Changing an antibody Fv against a DUF1059 protein

The target is a DUF1059 domain-containing protein from Haloferacales.

Target sequence: MDRNIVYIGDCLYECGFSVSVGNEDQAVEQLCEHHWDTHRLAIDPLDVSQFLQRRSYHGGRRSTNVSSKGLLS

Starting heavy chain (HC) and light chain (LC), each numbered sequentially: VH: EVKLVESGEGLVKPGGSLKLSCAASGFTFKRAYMSWVRQTPEKRLDWVAYISLIGSRTYYADTVKGRFTISRDNARNTLYLQMSSLKSEDTAMYYCTRDIPENYRDLTDVWGTGTTVTVSS VL: DIVMTQSQKFMSTSVGDRVSVTCKASQNIDNFLAWYQQKSGQSPKVVIYSASNRYSGVPDRFTGSGSGTDFTLTISNVQSEDLAEYFCHQNYTRPTTFGGGTKLEIK

Here is the predicted structure of the unmutated complex.
Amino acid sequence: MDRNIVYIGDCLYECGFSVSVGNEDQAVEQLCEHHWDTHRLAIDPLDVSQFLQRRSYHGGRRSTNVSSKGLLS
Amino acid sequence: EVKLVESGEGLVKPGGSLKLSCAASGFTFKRAYMSWVRQTPEKRLDWVAYISLIGSRTYYADTVKGRFTISRDNARNTLYLQMSSLKSEDTAMYYCTRDIPENYRDLTDVWGTGTTVTVSS
Amino acid sequence: DIVMTQSQKFMSTSVGDRVSVTCKASQNIDNFLAWYQQKSGQSPKVVIYSASNRYSGVPDRFTGSGSGTDFTLTISNVQSEDLAEYFCHQNYTRPTTFGGGTKLEIK
Repeated sequence: MDRNIVYIGDCLYECGFSVSVGNEDQAVEQLCEHHWDTHRLAIDPLDVSQFLQRRSYHGGRRSTNVSSKGLLS
Repeated sequence: EVKLVESGEGLVKPGGSLKLSCAASGFTFKRAYMSWVRQTPEKRLDWVAYISLIGSRTYYADTVKGRFTISRDNARNTLYLQMSSLKSEDTAMYYCTRDIPENYRDLTDVWGTGTTVTVSS
Repeated sequence: DIVMTQSQKFMSTSVGDRVSVTCKASQNIDNFLAWYQQKSGQSPKVVIYSASNRYSGVPDRFTGSGSGTDFTLTISNVQSEDLAEYFCHQNYTRPTTFGGGTKLEIK
């Protein structure tokens, strides 16, 4: 279970859409569906995890673990 | 190598039910969109149903809506099609397909080997 | 639903010839058009996607052209292994739909 991890991802077109969920697979799906629905952009689900920020929480303190290739790269 | 293998073939009477399975290998199944496509004895290809990566979205052809259910088990790399209230018009070879987002959505790039469903009085 | 029409059900050709298979959409589908090859007893395989892009491993004698409503698959220097049925398929909108097929025969 990754209940201490929040996956955060922003729209590549910076339209204001963002996901923030505790499940990576759900974050991937929501980003892919947004880009198709809103921008007609078919992004590769295999690459989406590179766009996600991972934030973990330990003992009431917040820590950030970022794993991204940057937008549009 | 990418491989899709269907199973569950059957001969059923009108009104009957049948469940098809598709075993996937050679790719990251949970990151692939999946569909069922059927080919009638007259060789017509009809898209049947679609399912998103984790199954939060499903879509059905009007001719099967309310009678068929697409589902997936990402832990077992398996796609399913539950068919009920079968009609003679559902007689076809059923293919499991992978849809990819390269350049646009719903491009079908891999087809399974097919499994036959026959609905006959 | 978008109707995809392949007006030629059968076409005959000879090895070494050039043949063109046509497909017409009932409305604009931009370039959201793929071509599939199905040999007897086999599953379909994608040959062309996005109207004009060859799928990986497809020989360069296969070319796709067109946009909007009128599309063509051209096979130059036809080989005996090109004996198959060819289907166009739109993925512009759901339900995605196929043409009725064109069976290519080698004389």

Every structure and outcome here is a computer prediction, and none has been measured.

1. Problem: What does HC Arg31Asn + Leu53Val + Arg57Lys + Arg105Glu do to the starting design? Solution: Predicted affinity is far lower, so the starting design remains the parent sequence. In the parent, HC Arg31 forms a salt bridge with target Asp25, HC Arg57 and Arg105 both pair with target Glu33, and HC Leu53 rests against target Glu29 and Pro45. The candidate cannot be placed reliably. Losing positive charge beside an acidic helix may hurt, but no single change can be blamed.

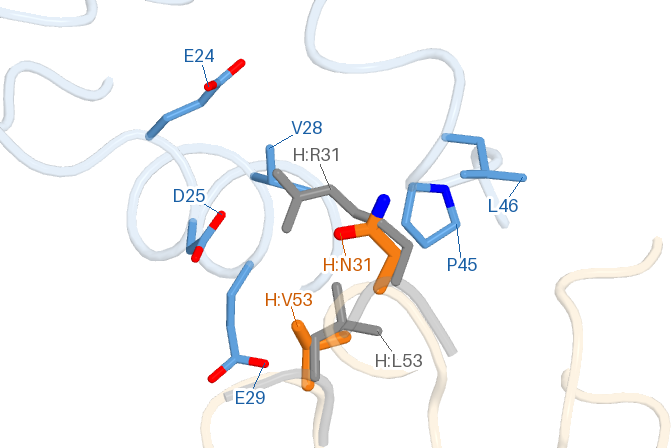
HC Arg31Asn + Leu53Val on the parent's pose near target Asp25, Glu29 and Pro45, with old side chains gray, new ones orange and target residues blue. Here and below, any dashes link polar atoms that lie close in one sampled model; the discussion ignores those that don't recur across predictions.

2. Problem: How does HC Ser52Arg + Leu53Met + Ser56Thr + Tyr104Phe fare? Solution: This candidate has much lower predicted affinity and is dropped. HC Ser52, Ser56 and the Leu53 backbone, all in CDR-H2, hydrogen-bond to target Glu29 in the parent, while HC Tyr104 only grazes the target. Larger side chains may crowd that glutamate, though there is no trustworthy pose to check this against.

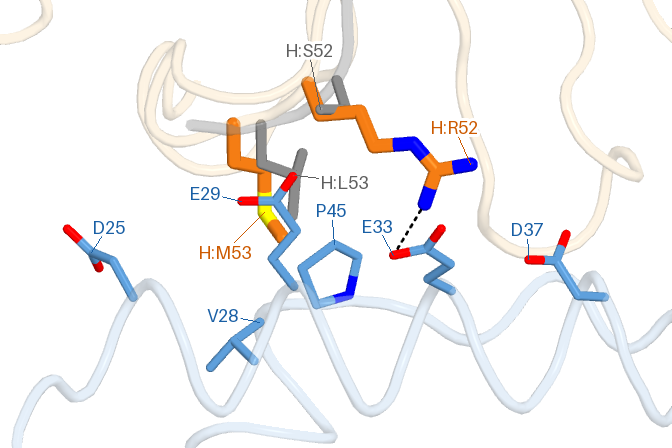
HC Ser52Arg + Leu53Met near target Glu29, Glu33 and Pro45.

3. Problem: What follows from HC Asp106Tyr, in CDR-H3? Solution: Predicted affinity is higher, and the candidate becomes the parent sequence. The aspartate has no stable contact, whereas the tyrosine lies against target Trp36 and Ala42, a nonpolar patch that probably suits a ring better than a negative charge. HC Tyr33 gains a hydrogen bond to target Glu33, and HC Pro101 and Tyr104 reach target Asp44 and Leu41, respectively. In exchange, HC Arg105 leaves target Glu33 and Trp36, and HC Ser56 loses its backbone bond to target Glu29.

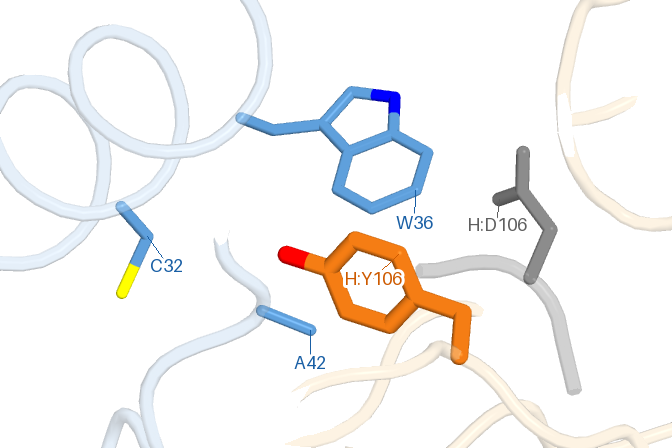
HC Asp106Tyr near target Trp36 and Ala42, with the earlier binder laid onto the candidate's pose.

4. Problem: What happens with HC Arg31Trp + Tyr33Asp + Gly55Pro + Tyr106Phe? Solution: Predicted affinity falls steeply, and the parent sequence stays. The changes remove the HC Arg31 charge that pairs with target Asp25 and put an acid where HC Tyr33 bonds to target Glu33. Proline could also distort CDR-H2, while HC Phe106 retains a ring. With no dependable pose, their separate effects are unknown.

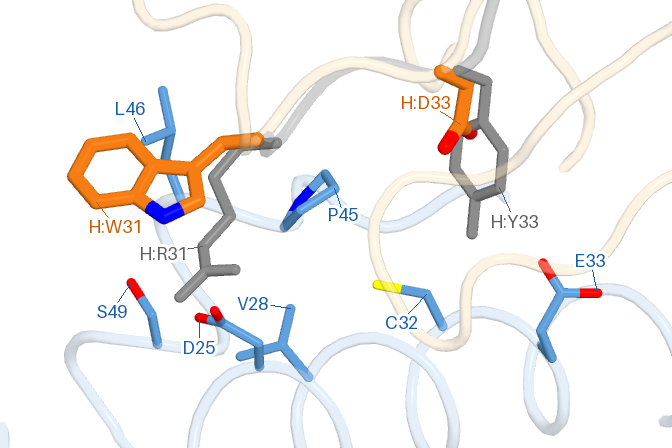
HC Arg31Trp + Tyr33Asp on the parent's pose, near target Asp25, Glu33 and Pro45.

5. Problem: Does HC Arg57Lys, in CDR-H2, make a difference? Solution: Predicted affinity is about the same, so arginine stays. Both side chains lie against target Glu33 and form salt bridges with target Glu33 and Asp37. Either long, positive side chain appears to serve.

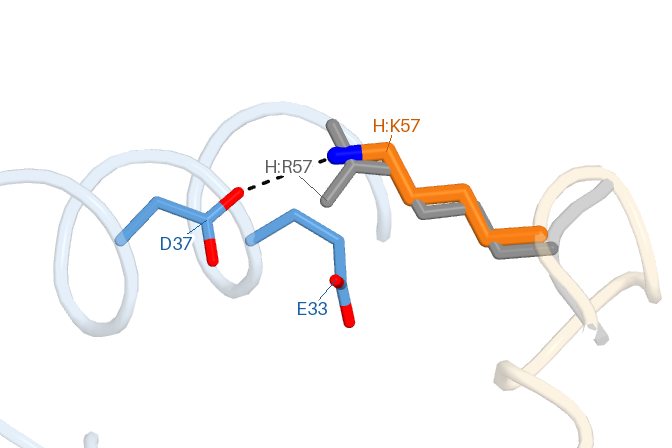
HC Arg57Lys beside target Glu33 and Asp37.

6. Problem: What is the effect of HC Tyr33Glu, in CDR-H1? Solution: It leaves predicted affinity essentially unchanged and is not adopted. The tyrosine's hydrogen bond to target Glu33 disappears, the new glutamate finds no lasting partner, and LC Phe32 loses contact with target Arg40. That hydrogen bond seems to contribute little.

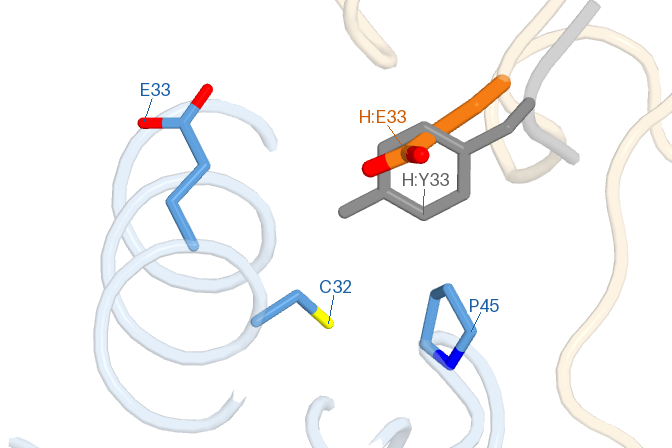
HC Tyr33Glu with target Cys32, Glu33 and Pro45.

7. Problem: How does HC Leu53Lys compare with the parent sequence? Solution: Its predicted affinity is far lower, and leucine is retained. The leucine sits against target Glu29 and Pro45, while the lysine candidate yields no reliable pose. Despite the acids nearby, this spot probably calls for a nonpolar side chain, since burying a charge is costly.

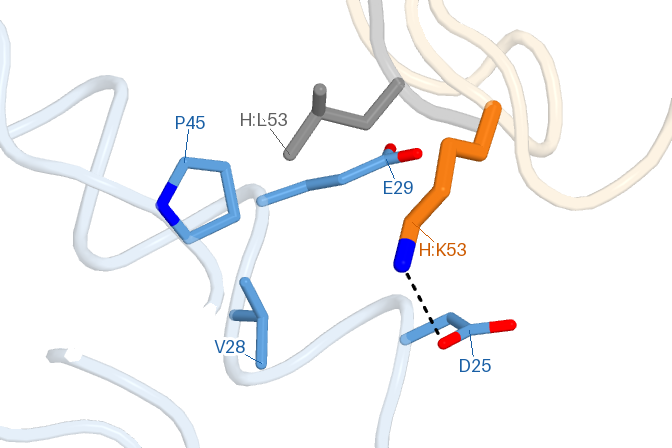
HC Leu53Lys among target Val28, Glu29 and Pro45.

8. Problem: What comes of HC Arg105Gln, in CDR-H3? Solution: The change raises predicted affinity and enters the parent sequence. The arginine only brushes target Arg40 and Ala42, and the glutamine is just as loosely associated with target Trp36 and Ala42. The contacts do not explain the gain, although relief of repulsion from target Arg40 is one possibility.

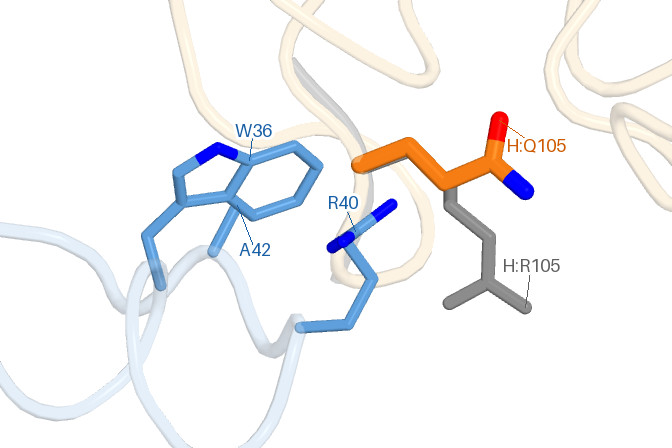
HC Arg105Gln near target Trp36, Arg40 and Ala42.

9. Problem: What does HC Tyr104Ser do? Solution: Predicted affinity holds about level, and the parent sequence is kept. Serine gives up the ring's contact with target Leu41 but preserves the backbone-to-backbone hydrogen bond with target Ala42. The main chain may matter more here than the side chain.

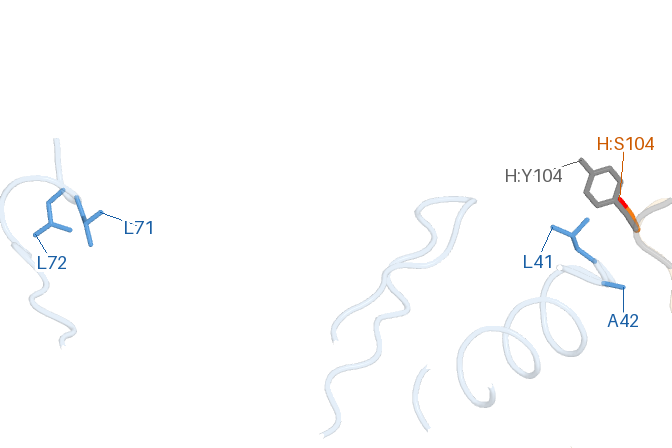
HC Tyr104Ser with target Leu41 and Ala42.

10. Problem: How does HC Gln105Leu turn out? Solution: Predicted affinity is lower, so glutamine stays. Leucine settles against target Trp36, which glutamine hardly reaches, and HC Ser56 regains its backbone bond to target Glu29. However, HC Ser52 no longer presses against target Glu29, nor LC Phe32 against target Arg40. The local gain may be outweighed by these shifts elsewhere.

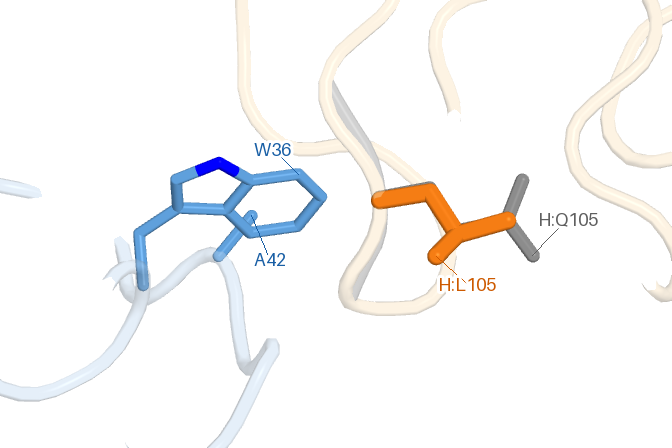
HC Gln105Leu beside target Trp36 and Ala42.

11. Problem: What is the result of HC Leu53Asn? Solution: Much lower predicted affinity rules this candidate out. Asparagine keeps both the backbone hydrogen bond and the close contact with target Glu29, but loses target Pro45. A new salt bridge between HC Arg31 and target Glu24 does not compensate, suggesting that nonpolar contact with the proline matters.

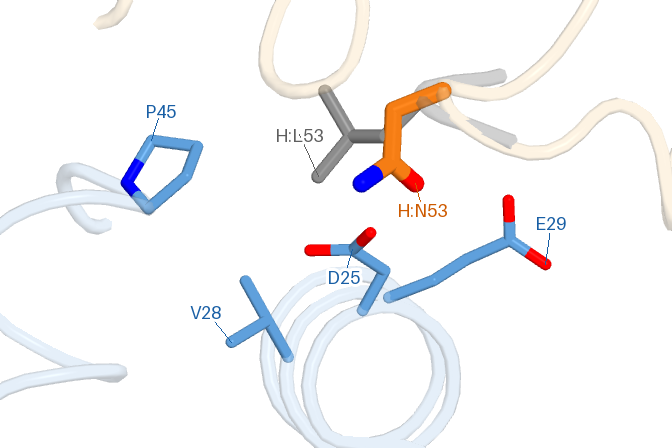
HC Leu53Asn near target Asp25, Val28, Glu29 and Pro45.

12. Problem: And what of HC Leu53Ala? Solution: Predicted affinity is lower, and leucine again stays. Alanine retains only the backbone bond to target Glu29. Packing is also lost between HC Arg31 and target Leu46, and between HC Ser52 and target Glu29. The penalty is milder than with lysine or asparagine, so leaving this space underfilled may cost less than putting a polar group in it.

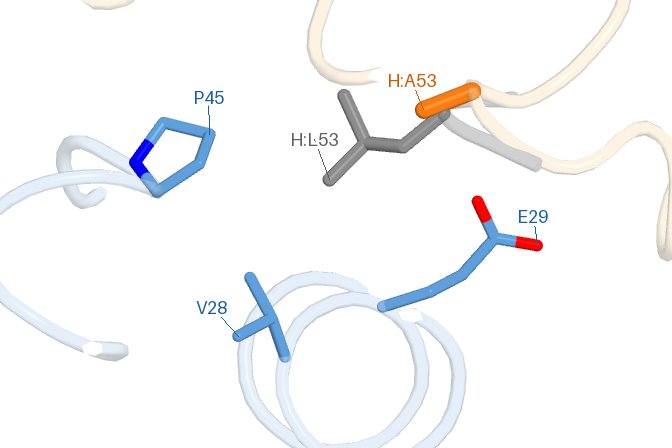
HC Leu53Ala with target Val28, Glu29 and Pro45.

13. Problem: How does the design respond to HC Tyr106Arg? Solution: There is little change in predicted affinity, and tyrosine is kept. Arginine still lies against target Trp36 and trades the contact with target Ala42 for a salt bridge to target Glu33. Among other shifts, HC Tyr33 loses its bond to target Glu33 and HC Ser56 gains a backbone bond to target Glu29. Reaching the tryptophan, which aspartate does not do, may be the shared advantage.

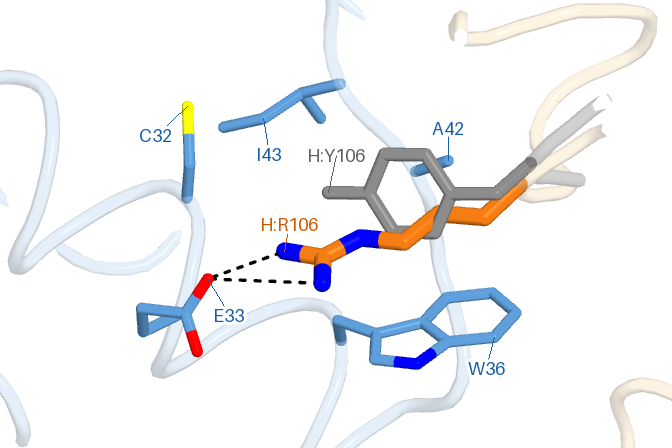
HC Tyr106Arg near target Glu33, Trp36 and Ala42.

14. Problem: What happens with HC Leu53Phe + Ile54Glu + Tyr104Ile + LC Tyr92Asn? Solution: Predicted affinity is far lower, and none of the changes is kept. HC Phe53 and Ile104 maintain the earlier contacts, with the phenylalanine adding target Val28. HC Glu54 touches target Asp25, Gln26 and Glu29 as isoleucine does, but brings a negative charge close to that aspartate. LC Asn92 loses a backbone hydrogen bond to target Arg40. The repulsion and the lost bond are plausible causes, though neither is tested alone.

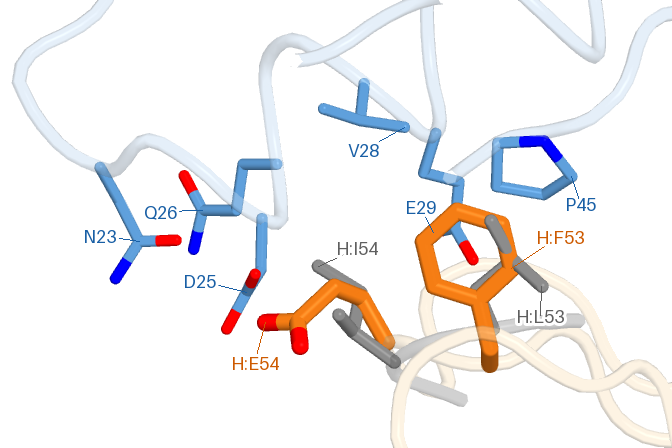
HC Leu53Phe + Ile54Glu among target Asp25, Val28, Glu29 and Pro45.

15. Problem: What happens with HC Tyr33Glu + Pro101Ala + Tyr104Ser + LC Pro95Val? Solution: Predicted affinity is higher, and all four changes join the parent sequence. HC Ala101 keeps the proline's contacts with target Ala42 and Ile43 but not Asp44 and Pro45. HC Ser104 leaves target Leu41 while holding its backbone bond to target Ala42. HC positions 33 and 50 lose hydrogen bonds to target Glu33, and LC position 95 has no stable contact before or after. New packing appears between HC Leu53 and target Val28, LC Tyr92 and target Arg40, and LC Arg94 and target Trp36. The two tyrosine changes are each about neutral alone, so replacing the prolines may let the loops settle differently, but the credit belongs to the set.

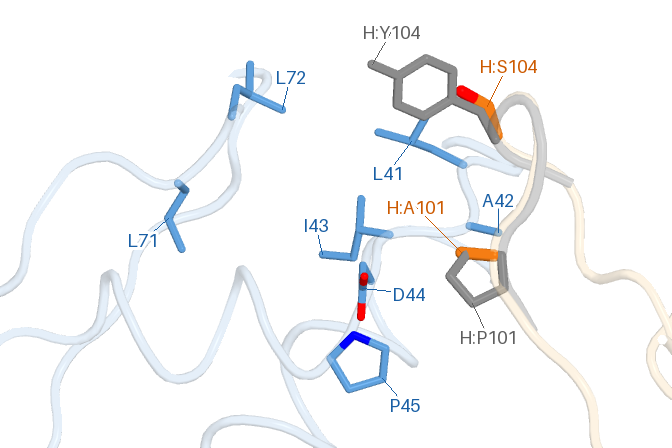
HC Pro101Ala + Tyr104Ser along target Leu41 to Pro45.

16. Problem: How does HC Lys30Thr + Ile54Ser + Ser104Thr + LC Phe32Leu fare? Solution: Predicted affinity drops sharply, leaving the parent sequence in place. In the parent, HC Lys30 forms a salt bridge with target Asp25, HC Ile54 covers target Asp25, Gln26 and Glu29, HC Ser104 bonds to target Ala42, and LC Phe32 meets target Trp36 and Arg40. Losing a charge and shrinking two contacting side chains may be too much, but the candidate's pose is too uncertain to tell.

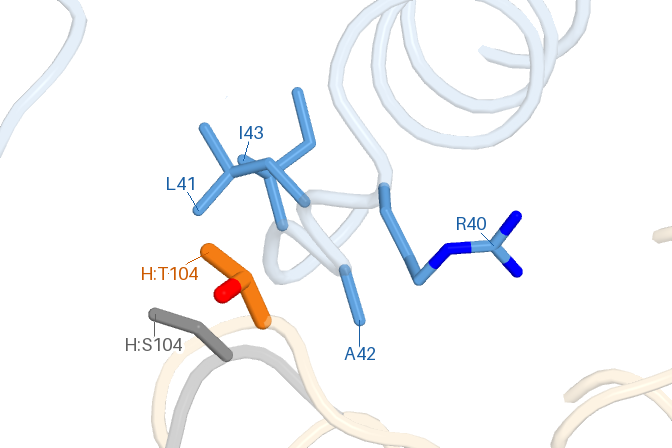
HC Ser104Thr on the parent's pose, beside target Arg40 to Ile43.

17. Problem: What is the effect of HC Tyr106Trp? Solution: Candidate and parent have similar predicted affinity, so tyrosine remains. Tryptophan keeps the contacts with target Trp36 and Ala42 and extends to target Pro45. The smaller ring apparently covers enough of this patch already.

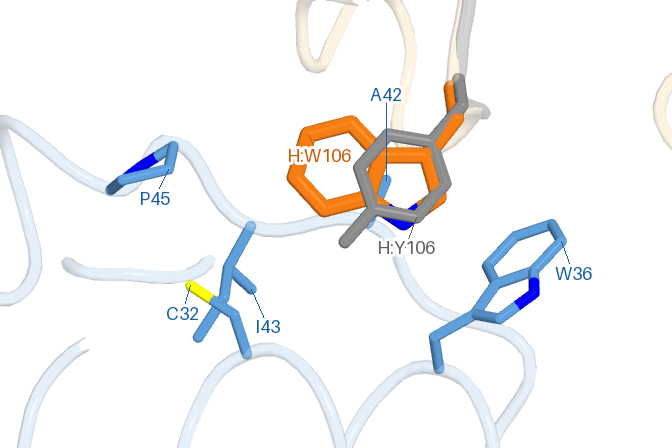
HC Tyr106Trp with target Trp36, Ala42 and Pro45.

18. Problem: What comes of HC Ile54Gly + Ser104Tyr + Tyr106Asp + LC Tyr92Asp? Solution: Predicted affinity is much lower, and the parent sequence stands. The changes strip away side chains at three contacts: HC Ile54 on the acidic helix, HC Tyr106 on target Trp36 and Ala42, and LC Tyr92 on target Arg40. Earlier single changes suggest that HC Asp106 is unfavorable and HC Tyr104 tolerated, but no reliable pose emerges and the loss cannot be apportioned.

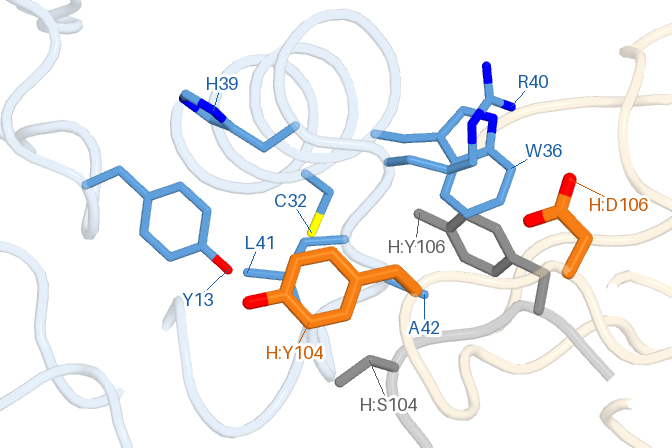
HC Ser104Tyr + Tyr106Asp on the parent's pose, near target Trp36, Leu41 and Ala42.

Candidate 15 is the best design overall, with far higher predicted affinity than the start and a confidently modelled interface. It carries HC Tyr33Glu + Pro101Ala + Tyr104Ser + Arg105Gln + Asp106Tyr + LC Pro95Val.

Final sequence: VH: EVKLVESGEGLVKPGGSLKLSCAASGFTFKRAEMSWVRQTPEKRLDWVAYISLIGSRTYYADTVKGRFTISRDNARNTLYLQMSSLKSEDTAMYYCTRDIAENSQYLTDVWGTGTTVTVSS VL: DIVMTQSQKFMSTSVGDRVSVTCKASQNIDNFLAWYQQKSGQSPKVVIYSASNRYSGVPDRFTGSGSGTDFTLTISNVQSEDLAEYFCHQNYTRVTTFGGGTKLEIK

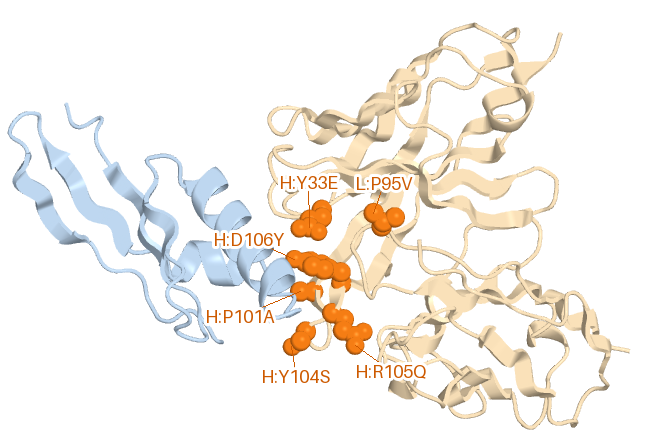
The final complex, with the target pale blue, the binder pale orange and side chains that differ from the start as orange spheres.

Along the target's acidic helix, the predictions favor positive side chains: HC Lys30 and Arg31 facing target Asp25, and arginine or lysine at HC 57 facing target Glu33 and Asp37. Target Glu29 is held by HC Ser52, Ser56 and the CDR-H2 backbone, with HC Ile54 alongside. The clearest preference is for nonpolar leucine at HC 53, against target Val28, Glu29 and Pro45. Support for HC 30, 31, 52, 54 and 56 comes only from contacts and combined changes.

Around target Trp36 and the following loop, the predictions favor a large side chain at HC 106, whether tyrosine, tryptophan or arginine, and glutamine over arginine or leucine at HC 105. HC 104 supplies a backbone bond to target Ala42 as either serine or tyrosine, while HC Ala101 and LC Phe32, Tyr92 and Arg94 complete the packing.

The predictions argue against lysine, asparagine or alanine at HC 53 and aspartate at HC 106. Less certainly, they also disfavor an acid at HC 54, crowding around target Glu29, and removing the positive charges that face target Asp25.